Biochemist: The target is a META domain-containing protein from an unclassified Myroides.

Target sequence: MKKLGLGIAVVCALITAGCKSQAVQSEQNQSQMTTPTKTFEIEGEWVLIDMKSHYMTDETLEDLFPVKIPFMVVDAKEMMIYGNNGCNVYRGPIKQLDEQRFILDKGVASTLKYCSGVKQTVYMQVLGEVKEYKVENDTLLLHSKDEKVYLKFKKSK

Starting minibinder: QWAFFFQPEFYARQGREYIRRLRRALRRGDIRKVRDILEYFEVLLRIVDREVEENRDSPEYRELKSAQALIRENLAYFRRALQ

The predicted pose of the binder on its target:
């Protein structure tokens, strides 16, 4: 008297499923990470040394920015800029970057603290209008397509 | 606190901050500061006027016009207050 120990292997199916998911993830990630990143001469930190805008054209940089001279950092790998506009920090995405073009996205943002006498919005307006760049002897020139406005920077460290 | 530059909200927020500062200076009788802030507030209006003109076909056009109106109306008020 006494029958039936039906111990049937149900356990094996669960282990097999786990292995498949892990292998697929590893292979896709490796393939995406092998491509070399192009570098551009605009990469790095740049301190403003000259500006031509549509506004306040008789003012010196010292008159426009009595607290801090604007600077910009370009991160071509992340397609981002950041810096200080003379009063506030700013950052945002680069929309287009190649050997000639430098075009910012509408998603560039800044903080909004008040600094008496600082003309930060004039700097930001020119920065949003520039379309092209060139680098010569540690000097970066950003300019509008018609060249009516520009920012000129010196390479920092 | 952050504002998206090149967006109508940015100009409206800048306008309101400058209006706040202008009101404070005028209330204190600091006429030199009122004139100094107004000089830049006039530049802000010129910037927004250009943005409105360049973005007539943009979905942001109505909001840019609203920021323009805010700045323009208050600039007129503070100009009269100095006369």
């Amino acid at each position: 008297m006494k029958k039936l120990g039906l111990g049937i292997a149900v356990v094996c199916a669960l282990i097999t499923a786990g292995c498949k998911s892990q292998a697929v993830q590893s292979e896709q990630n490796q393939s995406q990470m092998t491509t070399p990143t192009k570098t551009f001469e605009i990469e790095g930190e740049w301190v403003l040394i000259d500006m031509k805008s549509h506004y306040m054209t008789d003012e010196t940089l010292e008159d426009l920015f009595p607290v801090k001279i604007p600077f910009m950092v370009v991160d071509a790998k992340e397609m981002m800029i950041y810096g200080n506009n003379g009063c506030n920090v700013y950052r945002g995405p680069i929309k287009q970057l190649d050997e000639q073009r430098f075009i910012l996205d509408k998603g560039v943002a800044s903080t909004l603290k008040y600094c008496s006498g600082v003309k930060q919005t004039v700097y930001m307006q020119v920065l949003g209008e520039v379309k092209e760049y060139k680098v010569e002897n540690d000097t970066l020139l950003l300019h509008s397509k018609d060249e009516k406005v520009y920012l000129k920077f010196k390479k920092s460290k | 606190q952050w504002a998206f530059f090149f967006q109508p909200e940015f100009y409206a927020r800048q306008g309101r901050e400058y209006i706040r500062r202008l009101r404070r200076a005028l209330r204190r009788g600091d006429i030199r500061k009122v004139r100094d802030i107004l000089e830049y507030f006039e530049v802000l209006l010129r910037i927004v006027d250009r943005e409105v003109e360049e973005n007539r076909d943009s979905p942001e056009y109505r909001e840019l016009k609203s920021a323009q109106a805010l700045i323009r109306e208050n600039l007129a008020y503070f100009r009269r207050a100095l006369q």

Structural biologist: Every structure here, and every gain, loss or tie, is computed rather than measured.

Biochemist: Is the E39V variant a predicted improvement or a regression from the starting design?

Structural biologist: A regression. Glu39, in the binder's second helix, only grazes the target's Met56, yet with valine the binder can't be placed reliably. So faint a contact doesn't explain the loss. The starting design remains our template.

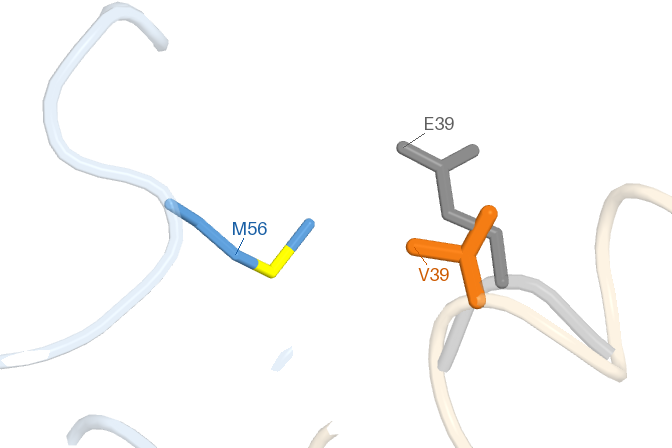
E39V beside the target's Met56, with the old side chain gray, the new one orange and target residues blue. The close-ups each come from a single predicted structure, whose polar contacts are dashed; only those that persist from model to model count as bonds in the text.

Biochemist: Does E39D damage predicted binding?

Structural biologist: No, binding is stable. Aspartate makes no lasting target contact, and the binder's Phe5 leaves the target's Gln125. Keeping the negative charge may matter more than touching Met56. The template keeps Glu39.

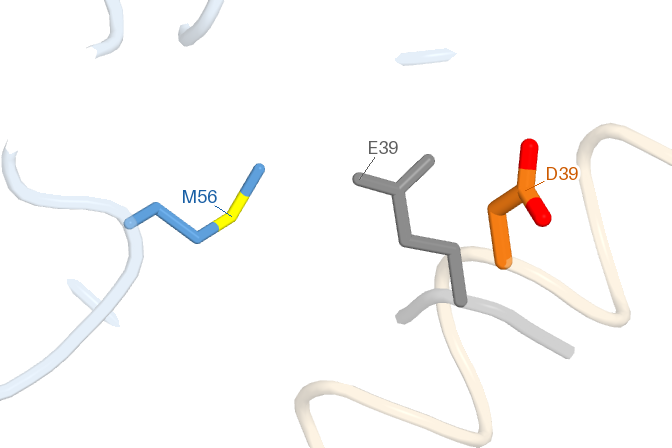
E39D near the target's Met56.

Biochemist: Is R21V+V43I expected to bind worse than the template?

Structural biologist: No, better. In the first helix, Val21 rests against the target's Tyr114 as arginine did. In the second, the longer Ile43 keeps the target's Met56 and reaches its Lys119 too. The binder's Lys33 also meets Tyr114. Closer nonpolar packing may help, though neither mutation can take sole credit. Both join the template.

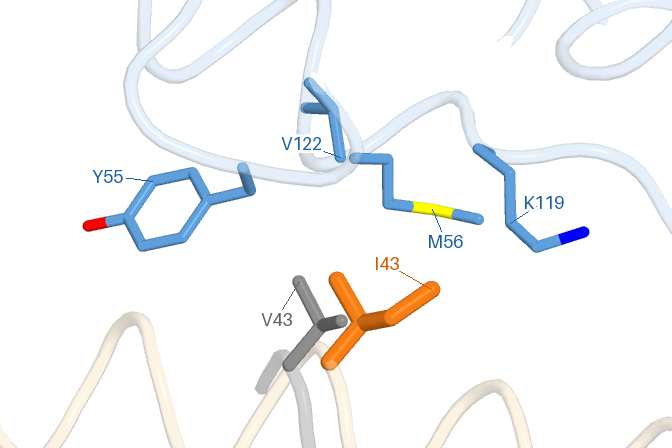
V43I with the target's Tyr55, Met56, Lys119 and Val122.

Biochemist: What verdict do the predictions give A3R?

Structural biologist: Unfavourable; binding goes down. In the binder's N-terminal loop, arginine keeps alanine's backbone hydrogen bond to the target's Ser110 and its contact with Leu112. But the binder's Phe4 loses the target's Ala109, while Phe6 gains Lys106. A long, charged side chain perhaps unsettles the loop. Ala3 stays.

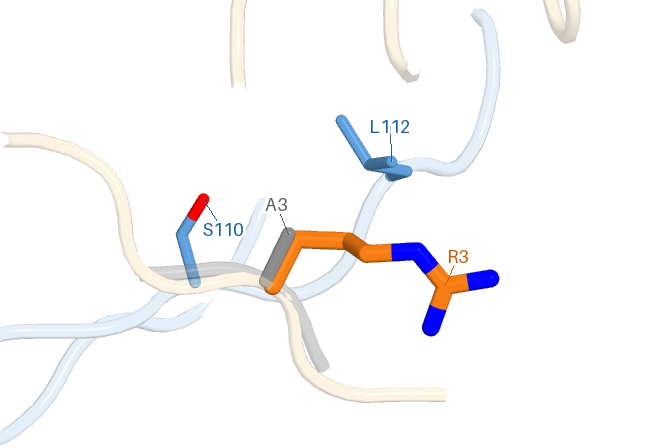
A3R with the target's Ser110 and Leu112.

Biochemist: What happens to modelled binding with E39Y?

Structural biologist: It gets much weaker, and no dependable placement emerges. In this template Glu39 forms a salt bridge with the target's Lys119, which tyrosine cannot do. Together with valine and aspartate, that suggests a preference for an acid, so we keep glutamate.

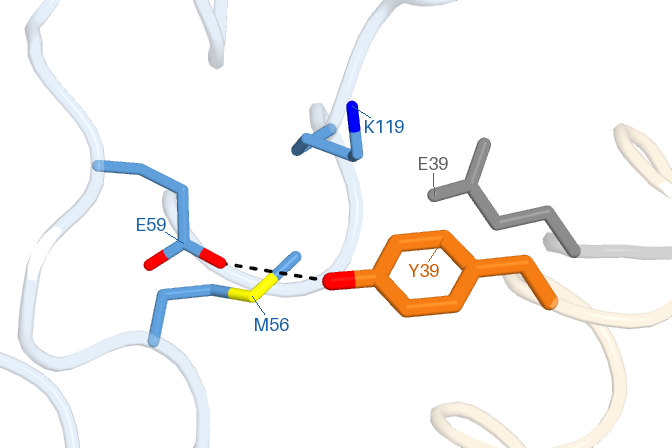
E39Y with the target's Met56, Glu59 and Lys119.

Biochemist: Is Q1L a step forward or back in predicted binding?

Structural biologist: Neither; it performs on par. The binder's terminal glutamine brushes the target's Ser110, Thr111 and Leu112, whereas leucine settles against Leu112. A chain end may be too mobile to profit from that hydrophobic contact. It isn't adopted.

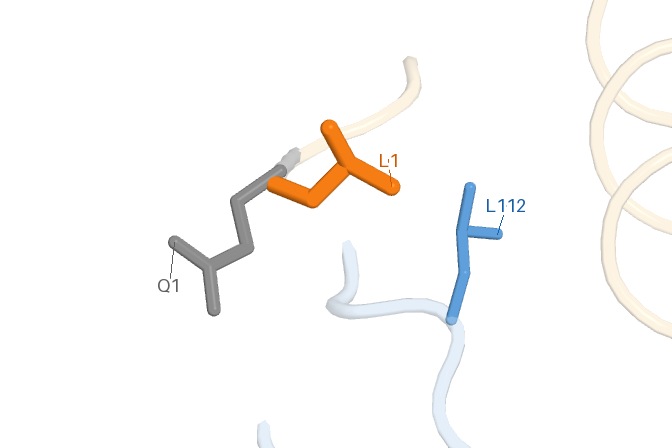
Q1L beside the target's Leu112.

Biochemist: Is A3S+R13F expected to harm binding?

Structural biologist: Yes, severely. The binder's Ala3 and first-helix Arg13 both touch the target's Leu112, and Ala3 bonds to the Ser110 backbone. The variant has no trustworthy pose, so I can't say what replaces those contacts or which mutation is responsible. Both are dropped.

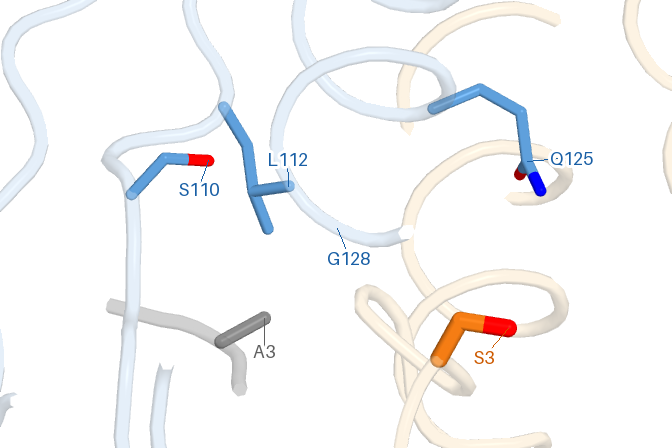
A3S with the target's Ser110, Leu112, Gln125 and Gly128, the variant laid onto the earlier design's pose.

Biochemist: Does F4Y come out worse than the template in the predictions?

Structural biologist: No, it's better, and we carry it forward. Either ring in this binder loop lies against the target's Gly107 and Ala109. The hydroxyl might suit a partly exposed site, but the unchanged contacts don't explain the gain.

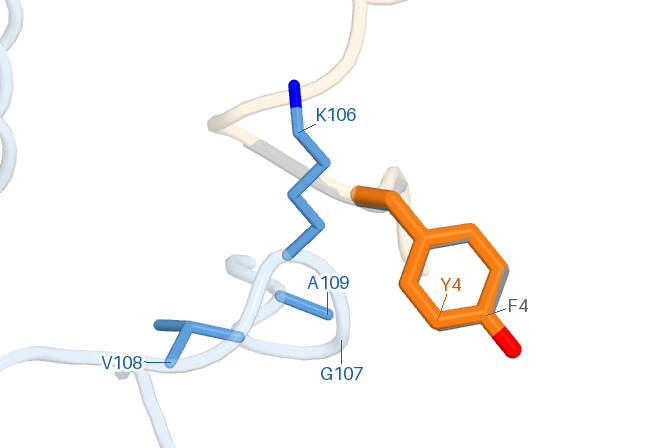
F4Y with the target's Lys106, Gly107, Val108 and Ala109.

Biochemist: How would you judge Y11H+L44P?

Structural biologist: Very unfavourable; predicted binding drops sharply. In the binder's first helix, Tyr11 hydrogen-bonds to the target's Gln125, while the shorter histidine merely skims Thr121. Leu44 lightly touched Thr121; proline has no steady contact and may distort the second helix. Neighbouring contacts shift too, with the binder's Tyr40 no longer lying against Thr121. Either mutation could be responsible, and neither is kept.

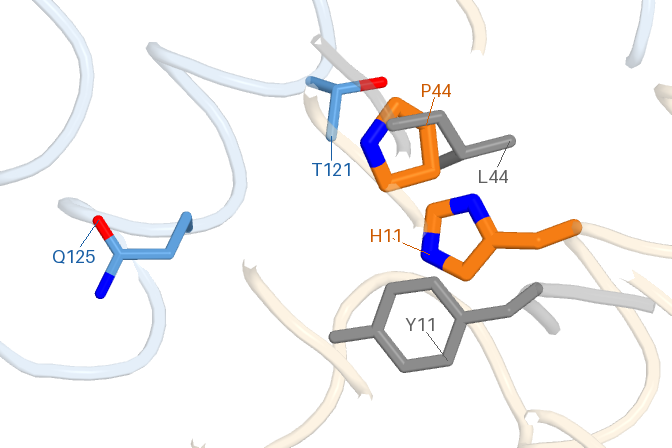
Y11H+L44P with the target's Thr121 and Gln125.

Biochemist: What is expected if we go with F5L?

Structural biologist: Binding gets far weaker. In the binder's loop, leucine retains the backbone hydrogen bond to the target's Val108 and the contact with Met124, but trades Thr121 for packing along Val108, Ala109 and Ser110. The binder's Tyr11 and Ile47 both lose the target's Gln125, which may be the real cost. Phe5 stays.

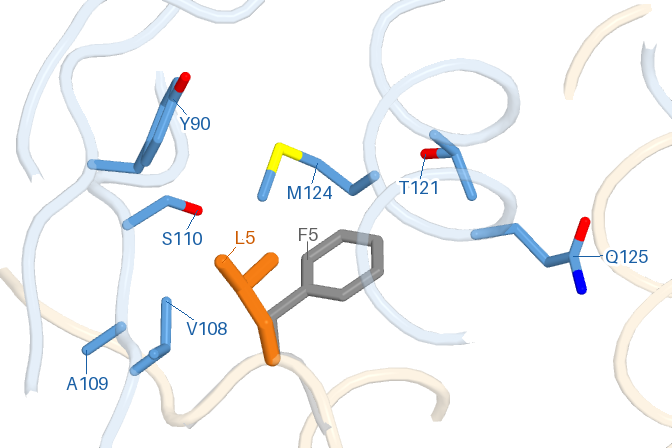
F5L with the target's Tyr90, Val108, Ala109, Ser110, Thr121, Met124 and Gln125.

Biochemist: Is R46A a computed improvement or a regression?

Structural biologist: Neither; it's level. Alanine in the binder's second helix still touches the target's Tyr55, suggesting that arginine's charged tip adds little in this template. We leave Arg46 in place.

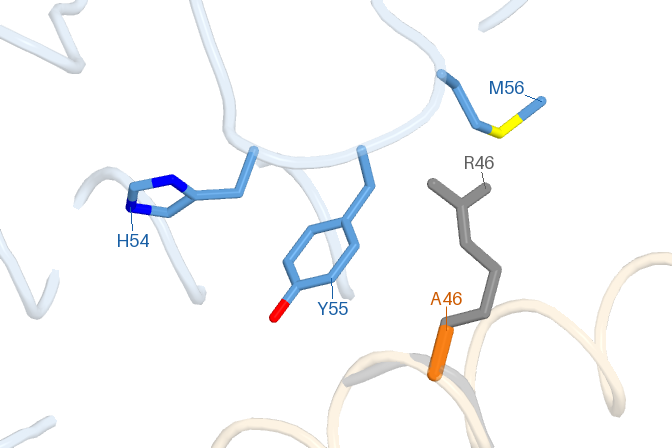
R46A with the target's His54, Tyr55 and Met56.

Biochemist: Does E51K hurt predicted binding?

Structural biologist: It doesn't; binding improves. Glu51, in the second helix, hardly reaches the target's Gln125, whereas the longer lysine donates a hydrogen bond to it. The binder's Arg46 also gains one to the target's Tyr55 backbone. These plausibly steady the helix, and Lys51 enters the template.

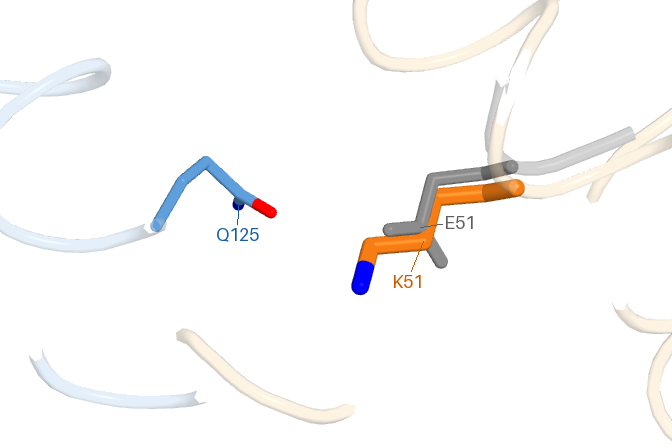
E51K beside the target's Gln125.

Biochemist: Is Y4E+R46A modelled as a poorer binder than the template?

Structural biologist: Yes, poorer. The binder's Glu4 hydrogen-bonds to the target's Gly107 backbone but gives up the ring's contact with Ala109. Ala46 still touches Tyr55 but cannot bond to its backbone. R46A was harmless before that bond appeared, so I can't blame Y4E alone. The template is unchanged.

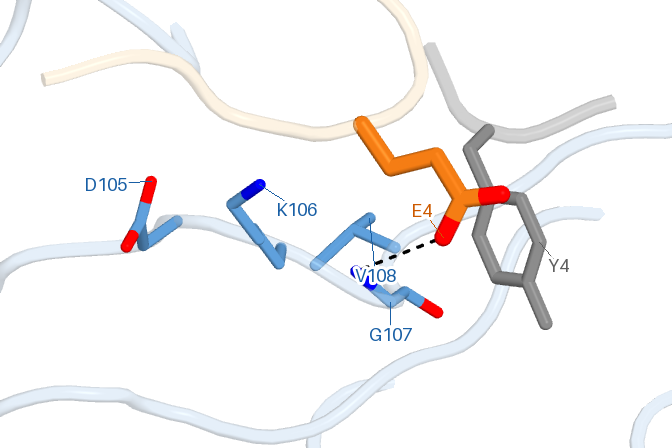
Y4E with the target's Asp105, Lys106, Gly107 and Val108, the old binder laid onto the new pose.

Biochemist: What's the computed verdict on Y18W?

Structural biologist: Unfavourable; binding falls. Tyr18, in the binder's first helix, leans on the target's Tyr114 and hydrogen-bonds to Gln120. Tryptophan keeps only the Tyr114 contact, and the binder's Trp2 and Glu17 lose the target's Tyr90 and Leu112, respectively. Tyrosine's size and hydroxyl seem to fit better, so it stays.

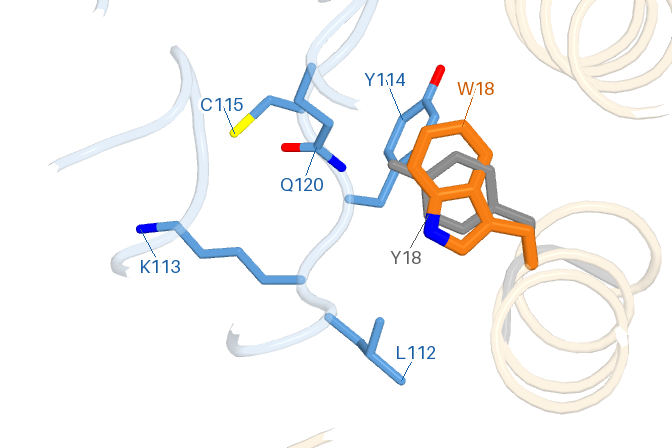
Y18W with the target's Leu112, Lys113, Tyr114, Cys115 and Gln120.

Biochemist: Where does F6Y take predicted binding?

Structural biologist: Nowhere really; it's roughly unchanged. Both rings in the binder's loop sit among the target's Leu104, Lys106, Val108 and Gly128. Tyrosine adds hydrogen bonds to the Met124 and Gly128 backbone, while the binder's Gln14 loses the target's Leu112. The new bonds may only repay the cost of taking a hydroxyl out of water. We keep Phe6.

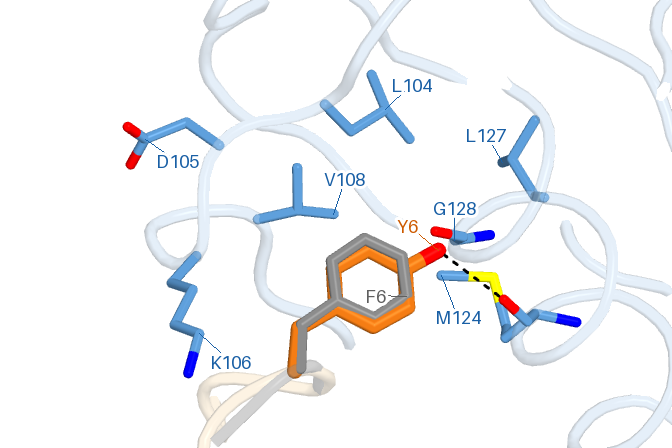
F6Y with the target's Leu104, Asp105, Lys106, Val108, Met124, Leu127 and Gly128.

Biochemist: Is Y4M+I43R predicted to be a gain or a setback?

Structural biologist: A setback. The binder's Met4 holds the target's Gly107 but loses Ala109. Arg43 gives up Met56, forms a salt bridge with Glu59 and bonds to the Tyr55 backbone, but puts its positive charge near the target's Lys119. The binder's Tyr40 and Arg46 lose hydrogen bonds to Thr121 and Tyr55, respectively. Repulsion or the missing ring could contribute, and neither mutation is retained.

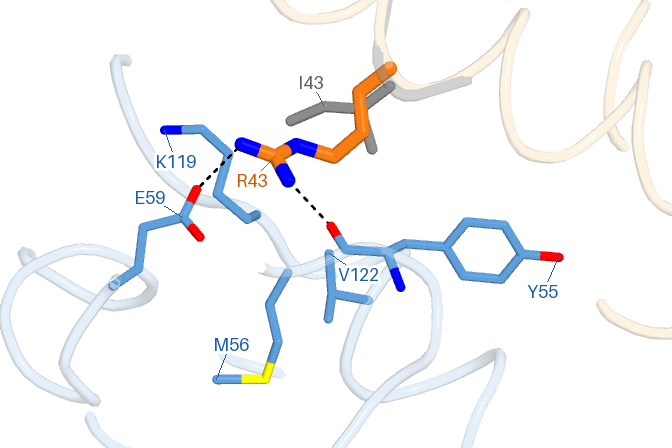
I43R with the target's Tyr55, Met56, Glu59, Lys119 and Val122.

Biochemist: Does F5L damage expected binding on the current template?

Structural biologist: It doesn't; this time binding improves, and Leu5 is adopted. It again keeps the target's Val108 backbone bond and Met124 while losing Thr121. Now, though, the binder's Tyr11 and Ile47 hold on to the target's Gln125, and Tyr11 adds packing there. The two templates differ only by E51K, so Lys51 may help that region accommodate the smaller side chain.

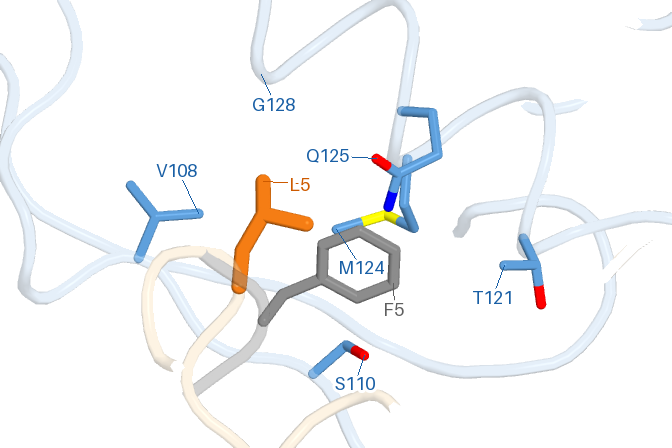
F5L with the target's Val108, Ser110, Thr121, Met124, Gln125 and Gly128.

Biochemist: Is I37V worse than the template in predicted binding?

Structural biologist: No, they're comparable. Both branched side chains in the binder's second helix touch the target's Tyr114, so isoleucine's extra carbon seems dispensable. Ile37 stays.

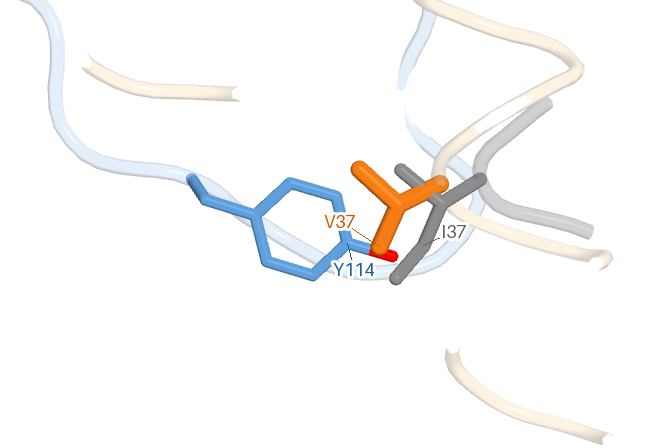
I37V beside the target's Tyr114.

Biochemist: Which design comes out best overall?

Structural biologist: The one carrying F4Y+F5L+R21V+V43I+E51K. It has a confidently modelled interface and is predicted to bind far better than the start.

Final sequence: QWAYLFQPEFYARQGREYIRVLRRALRRGDIRKVRDILEYFEILLRIVDRKVEENRDSPEYRELKSAQALIRENLAYFRRALQ

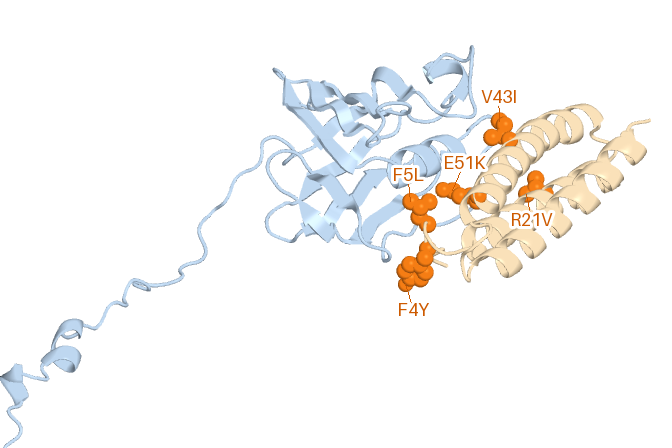
The whole final complex, with the target pale blue, the binder pale orange and side chains that differ from the start as orange spheres.

Biochemist: So what does this target want from a binder?

Structural biologist: The predictions favour an N-terminal loop whose residues 3 and 5 form backbone hydrogen bonds with the target's Ser110 and Val108. Around those, the binder's Trp2 covers the target's Val89 to Arg91, a small Ala3 meets Leu112, Tyr4 lies over Gly107 and Ala109, and an aromatic residue 6 sits by Leu104 and Gly128. Leucine at binder position 5 is favoured only alongside Lys51, although that lysine's own bond to Gln125 isn't evident in the final model.

On the binder's helices, they favour Tyr18, Val21 and a branched nonpolar residue 37 around the target's Tyr114, and Tyr11 and Ile47 against its Gln125. The binder's Tyr40 and Ile43 meet the target's Lys119, while Arg46 and Arg50 engage Tyr55 and His54. An acid is preferred at binder position 39, though it ends up near the target's like-charged Glu59.

They argue against arginine at binder position 3, tryptophan at 18, and valine or tyrosine at 39. Losing the ring at 4, arginine at 43, proline at 44, Y11H, A3S and R13F are also suspect, but each appears only in a paired change. Extra contacts alone don't guarantee a predicted gain, and a mutation's effect can reverse when the template changes.